Variants of a helical minibinder against Eubacterium 5'-nucleotidase

The starting design is a 65-residue minibinder whose two helices, joined by a short loop, lie across a mostly helical surface of a 5'-nucleotidase from Eubacterium. All structures and effects described here come from computation, and none from experiment.

Target sequence: MNNYDVIIFDLDGTLSNSKEGITKSVQYALSKFGIEEPDLDKLEHFIGPPLVDELMKSYDFTREQALEGVGFYRERYKPIGIYETEIYPGTEEMLEMLKGNGKYIALATSKPLPMAEEVLKYLKIYSYFDKVMGAELKGPRQSKVDVLEALFDEMPDSITKKQCIMIGDTCFDIDGANIVGIDSIGVDYGFGDKDEMLAHGAKAIAYSATELCNMLLK

Starting design: MTEKQLKAVKKFIEEIEWHFERFMFNVKRVLKAGNPKNKHALKRIIKDFERHVKVNTKRLKEALK

Here is the predicted structure of the unmutated complex.
Amino acid sequence: MNNYDVIIFDLDGTLSNSKEGITKSVQYALSKFGIEEPDLDKLEHFIGPPLVDELMKSYDFTREQALEGVGFYRERYKPIGIYETEIYPGTEEMLEMLKGNGKYIALATSKPLPMAEEVLKYLKIYSYFDKVMGAELKGPRQSKVDVLEALFDEMPDSITKKQCIMIGDTCFDIDGANIVGIDSIGVDYGFGDKDEMLAHGAKAIAYSATELCNMLLK
Amino acid sequence: MTEKQLKAVKKFIEEIEWHFERFMFNVKRVLKAGNPKNKHALKRIIKDFERHVKVNTKRLKEALK
């Protein structure tokens, strides 16, 4: 699939395993409402969707409670959780290889932009990215679709959507790609389900960063 | 109506209007894209809106007892 000149990555579950940082910060936020969830595996569903929406869906929070919960989440996530993450094996090698083959590399994440930039710097992969886009801390750009639209607004006008491919680990990435009109590849080493991503229209599933790199350059 | 009940009605209106605005925005965005694969996203958008209406209606009914 070497016909894609623009590779757009999700962050959590795609480039980095952020389970520890996210789930512990959600656990902290829930505890502020008197909700104790000691099993972090039961909180993995928070990785991917906007946090406000998932709090409302999974814990029947009012919108006001969900916004307060995001505040508590950030109390732990910003100073601690943001560093409780690890790059997936082969990811830096892939980014180097893609860059060396003239690919435009972008990030599109539902994580707030300042926090996404901090993660990329912590993981020592920030320099590979030609453009980084994330959610707003305060404002309307929250969903994957919102982020992707903002990314296209800021990329060079010469880039067409046919040149672009979204790389993600959940159906939020696949659905987001479909709505903005770009192709997608799912990765099986994150937090989503490969059969669901294929059913939603992912072109392929990659089982490692190395395999993904080979797909994109072949 | 009590003052507490009146506040609950006003809150209900505010929440339904906010969720309906988000729902319509997202449905229109899906429609503009025109991609048949978007049925999965549309089903999720509909399910989320139905849940918000149900939850907020239930809260209002409890407040009006």

The binder spans two patches of the target. At one, its Glu15, Trp18, His19, Arg51, His52 and Arg59 meet the target's stretch from Met56 to Arg63. At the other, its Arg29, Val30, Ala33 and Asn38 gather around target Ile179, while the beginning of its second helix rests against target Phe172, Asp175 and His200. Each variant below makes one edit to the binder and is compared with the template, the best design up to that point.

His40→Gly, early in the second helix, is predicted to destabilize the complex. The histidine hydrogen-bonds to the backbone of target Ala199 and leans on target His200; with glycine, the binder cannot be placed reliably. Both the missing side chain and glycine's tendency to loosen helices could contribute. The starting design remains the template.

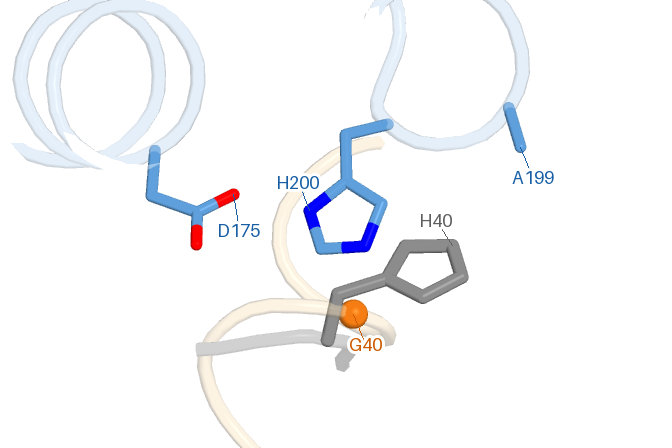
His40→Gly near target Asp175, Ala199 and His200, with the old side chain in gray, the new residue in orange and the target's residues in blue. Only one of the repeated predictions is pictured each time, with dashes for its possible hydrogen bonds; the text counts only contacts that most of the models share.

Glu15→Trp, in the first helix, brings a large predicted destabilization and is dropped. Glutamate lies against target Arg63 and forms a salt bridge with it, whereas the variant has no dependable modelled position. A bulky, neutral ring is probably a poor replacement for a carboxylate beside this positive charge.

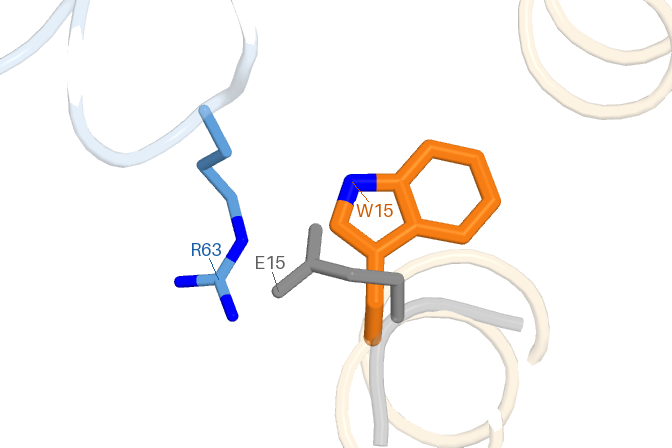
Glu15→Trp beside target Arg63, with the variant superimposed on the template's pose.

Arg44→Met, in the second helix, is predicted to make the complex less stable, so arginine stays. It touches target Phe172 and Asp175 and pairs its charge with the aspartate. Methionine is also long and flexible but cannot form that salt bridge, which may be why the binder's placement becomes uncertain.

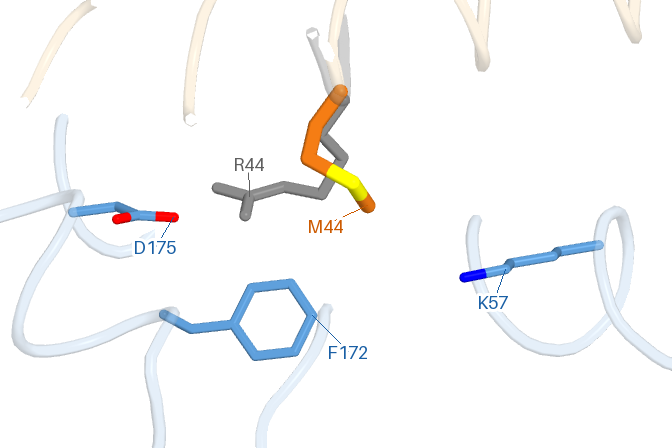
Arg44→Met overlaid on the template's pose, with target Lys57, Phe172 and Asp175.

Trp18→Tyr leaves predicted stability about where it was, and the template is unchanged. Either ring at this first-helix position rests against target Arg63. Aromatic faces generally suit arginine, and in this setting the smaller ring seems to serve as well as the larger.

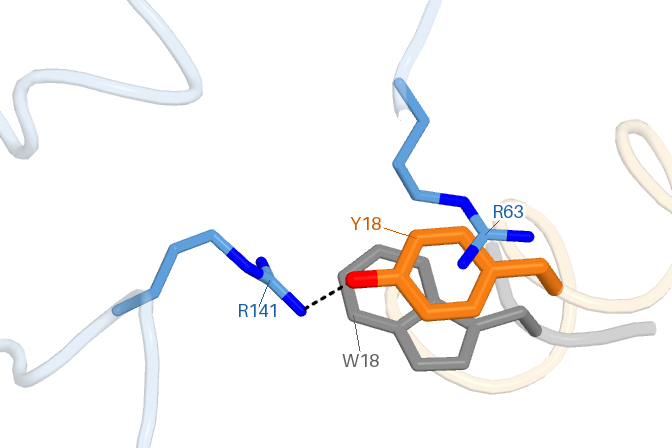
Trp18→Tyr with target Arg63 and Arg141.

With Arg44→Trp, the complex is predicted to be strongly destabilized, and the edit is set aside. Tryptophan could in principle stack on target Phe172, but no trustworthy arrangement emerges. Like methionine, it gives up the salt bridge to target Asp175, and its rigid bulk may be an added burden.

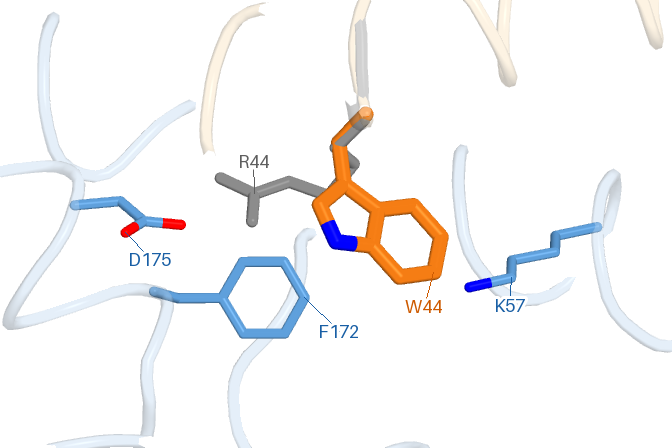
Arg44→Trp overlaid on the template's pose, near target Lys57, Phe172 and Asp175.

Arg59→Met, toward the end of the second helix, is predicted to be roughly neutral and is not adopted. Methionine keeps the contact with target Thr62 but loses arginine's hydrogen bond to the backbone of target Asp60. That bond to a target loop appears to contribute little.

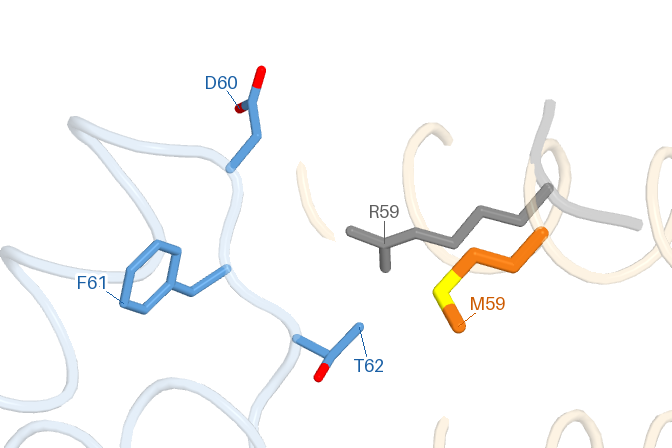
Arg59→Met alongside target Asp60, Phe61 and Thr62.

Arg51→His, midway along the second helix, is predicted to stabilize the complex. Arginine hydrogen-bonds to the backbone of target Met56 and lies against target Lys57. Histidine instead hydrogen-bonds to the target's Lys57 backbone and to its Asp60, suggesting that a compact polar ring fits this spot better.

Contacts shift elsewhere too. Binder Lys11 and Glu15 now touch target Thr62, which binder Arg59 leaves, and Glu15 trades its packing and salt bridge with target Arg63 for a hydrogen bond to that residue's backbone. The gain may owe something to this wider adjustment. The variant becomes the template.

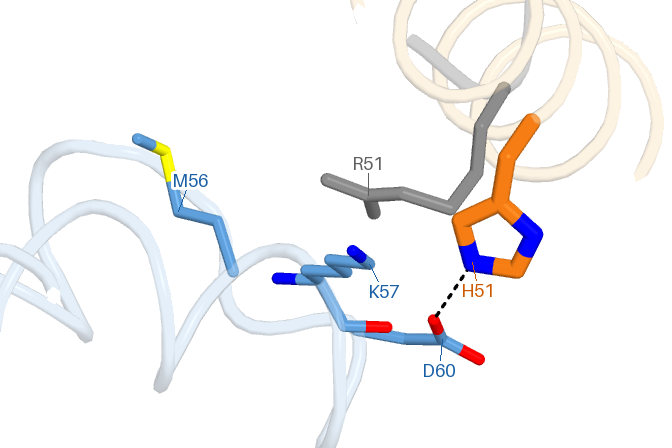
Arg51→His with target Met56, Lys57 and Asp60.

Asn35→Phe, in the binder's loop, yields a predicted stabilization. Asparagine hydrogen-bonds to the backbone of target Asn178, while phenylalanine makes no consistent contact with the target. A hydrogen bond appears between binder His40 and target His200, but the contacts at the edited position do not explain the gain. Phe35 joins His51 in the template.

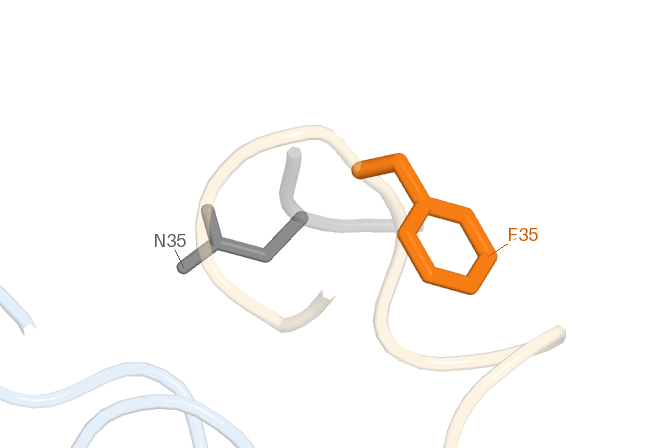
Asn35→Phe, with the previous binder superimposed on the variant's pose and no target residue near enough to draw.

Lys37→Gln, also in the loop, has little predicted effect on stability. Lysine touches target Asn178 and hydrogen-bonds to its backbone; glutamine uses its own backbone to bond to that residue. Binder Val30 also loses touch with target Ile179. The positive charge seems dispensable here, but with nothing gained, the template keeps lysine.

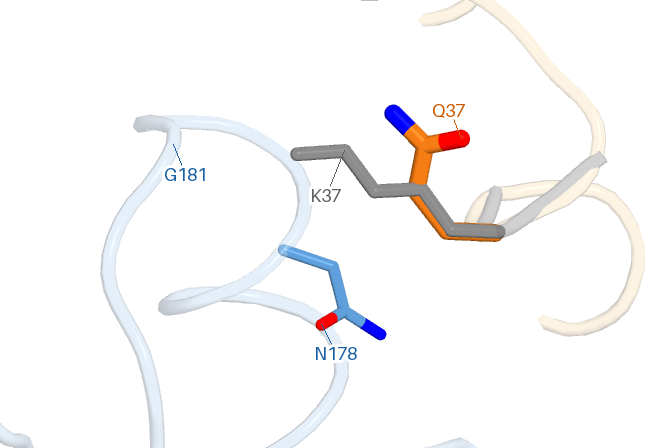
Lys37→Gln near target Asn178 and Gly181.

Trp18→Tyr, now made on the template carrying His51 and Phe35, is predicted to stabilize the complex and is carried forward. Tryptophan and tyrosine both nestle against target Met56 and Arg63, so the contacts alone do not account for the difference. When this edit was neutral, the ring reached only Arg63. The binder may now sit in a way that favors tyrosine, and an edit's value can evidently depend on the rest of the design.

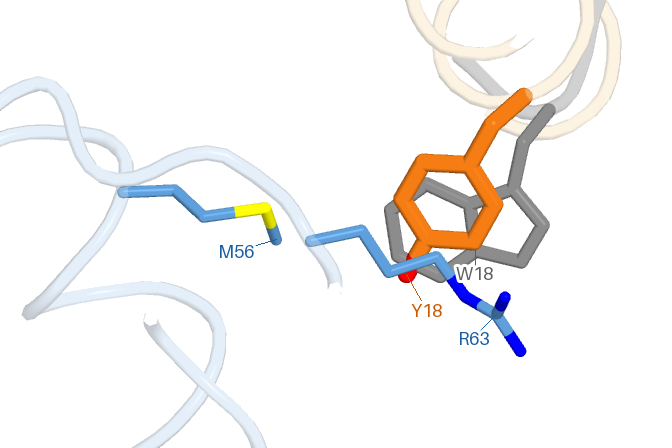
Trp18→Tyr with target Met56 and Arg63.

Arg44→Met, repeated on this newer template, is predicted to destabilize the complex severely. Arginine still lies on target Phe172 and forms its salt bridge with target Asp175, and methionine again leaves the binding arrangement in doubt. The edits accumulated elsewhere apparently do not make up for losing this charge pair. Arginine is retained.

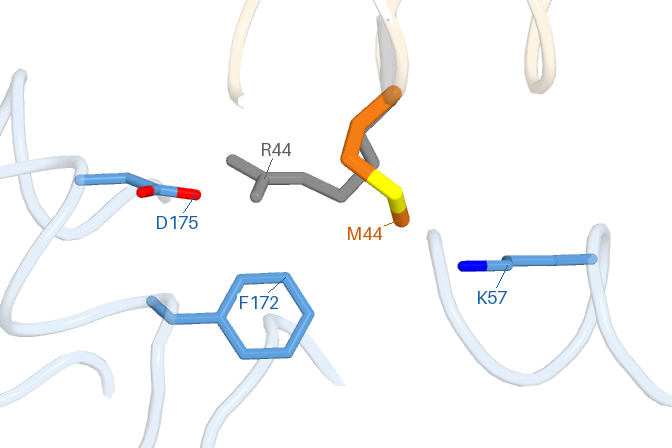
Arg44→Met superimposed on the template's pose, beside target Lys57, Phe172 and Asp175.

For His52→Phe, in the second helix, the prediction is essentially no change. Both rings sit against target Met56 and Lys57, which suggests that the position supplies a flat packing surface and has little need of histidine's nitrogens. The template keeps His52.

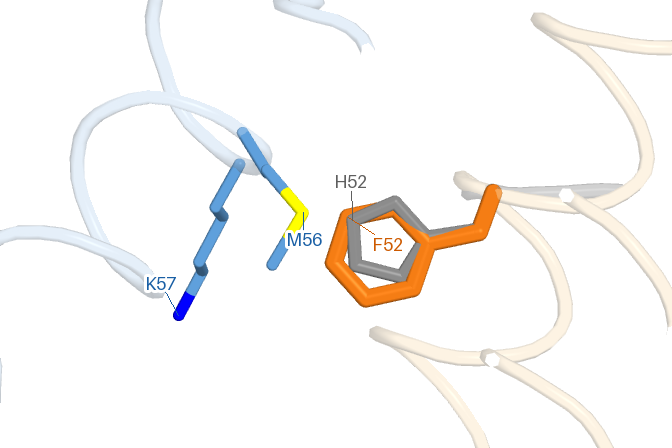
His52→Phe next to target Met56 and Lys57.

Val30→Leu, late in the first helix, is predicted to destabilize the complex greatly and is not kept. Valine makes a hydrophobic contact with target Ile179, and with leucine the binder finds no well-defined position. Because that contact lapsed at little cost in the Lys37→Gln variant, crowding by the longer side chain is a likelier cause than simple loss of packing.

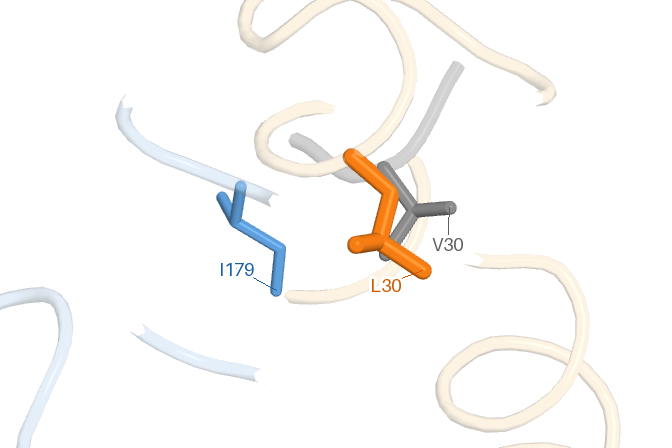
Val30→Leu overlaid on the template's pose, with target Ile179.

Asn38→Ala, in the loop, leads to a far less stable predicted complex, so the template stands. Asparagine fits against target Asn178 and Ile179 and hydrogen-bonds to the Ile179 backbone. Alanine's methyl group cannot make that bond and fills less space. The variant's placement is unreliable, as might be expected if asparagine anchors the loop.

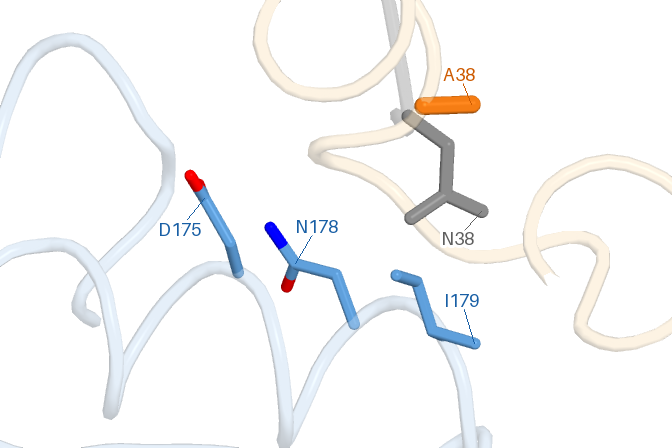
Asn38→Ala overlaid on the template's pose, with target Asp175, Asn178 and Ile179.

Lys37→Arg is predicted neither to stabilize nor to destabilize the complex appreciably. In the current template, lysine simply touches target Asn178. Arginine keeps that contact and adds hydrogen bonds to the target's Asn178 and Ile182 backbone, packing against its Gly181 and a salt bridge with its Asp183. The richer contacts bring no clear benefit, perhaps because ordering a flexible side chain and stripping away its water offsets them. Lysine stays.

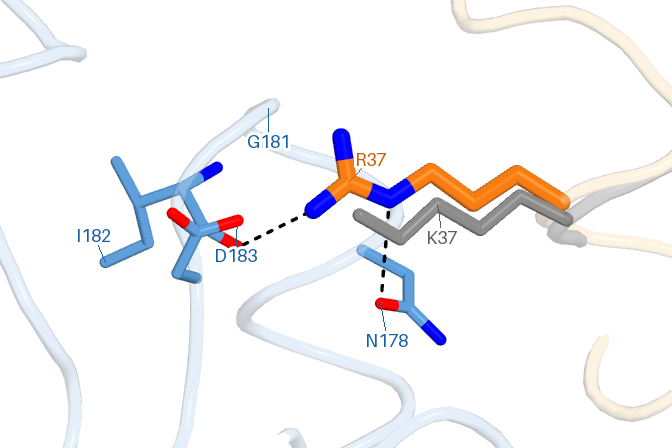
Lys37→Arg with target Asn178, Gly181, Ile182 and Asp183.

Asn38→Leu is predicted to destabilize the complex sharply and is discarded. Leucine is close to asparagine in size, but its side chain cannot hydrogen-bond to the backbone of target Ile179, and no convincing binding arrangement is found. Filling the space does not seem to be enough.

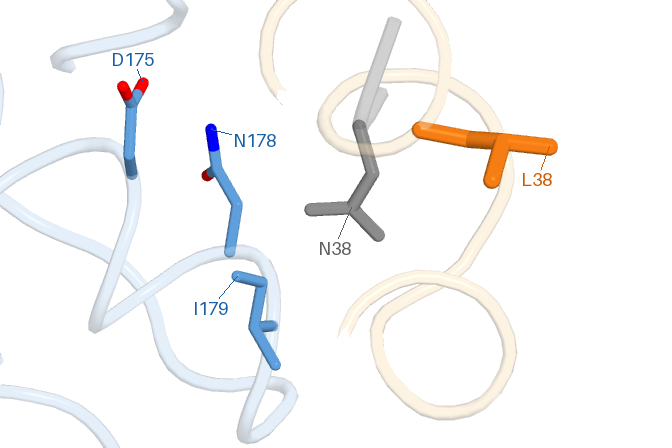
Asn38→Leu superimposed on the template's pose, near target Asp175, Asn178 and Ile179.

Asn38→Val gives a large predicted destabilization, leaving the template as it is. Where asparagine sits against target Asn178 and Ile179, the valine variant cannot be positioned with any certainty. Alanine, leucine and valine differ in size and branching yet fare alike, pointing to a need for the polar amide, or possibly for a loop conformation that asparagine adopts more readily.

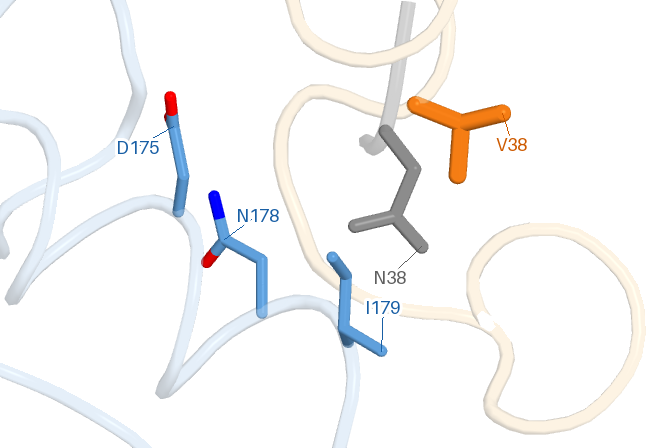
Asn38→Val overlaid on the template's pose, beside target Asp175, Asn178 and Ile179.

The best design of the series is Trp18→Tyr + Asn35→Phe + Arg51→His. Its interface is modelled with confidence, and its complex is predicted to be far more stable than that of the starting design.

Final design: MTEKQLKAVKKFIEEIEYHFERFMFNVKRVLKAGFPKNKHALKRIIKDFEHHVKVNTKRLKEALK

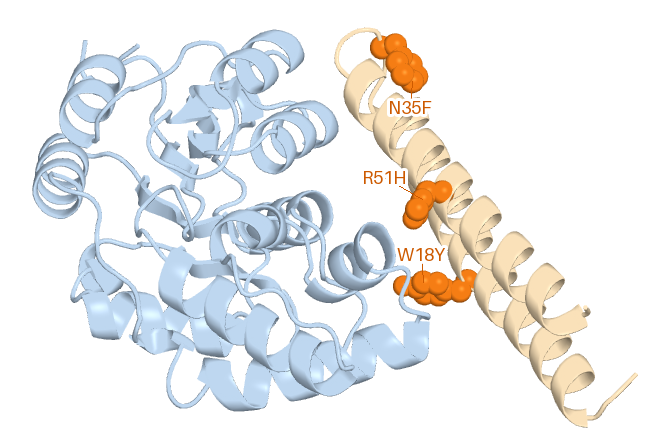
The whole final complex, with the target in pale blue, the binder in pale orange and the side chains that differ from the start as orange spheres.

The predictions favor a binder that holds closely to its chemistry around target Asp175 and Ile179. That means arginine at binder position 44 to pair with Asp175 and lie on target Phe172, asparagine at 38 to bond to the Ile179 backbone, and a compact valine at 30. Histidine at 40, against target Ala199 and His200, is preferred to glycine. Binder Arg29 also forms salt bridges with target Asp146 and Glu149, although no variant tests their importance.

Along the target's stretch from Met56 to Arg63, the predictions favor histidine at binder position 51 for hydrogen bonding, glutamate over tryptophan at 15, and an aromatic ring at 18, preferably tyrosine once His51 and Phe35 are present. Phenylalanine is favored at 35 in the loop, despite having no steady partner on the target. Binder positions 37, 52 and 59 tolerate the replacements tried without gaining from them. The edits to avoid are those that put a nonpolar side chain at 38, remove the charge at 44, enlarge the valine at 30, bring a bulky ring to 15 or strip the side chain from 40.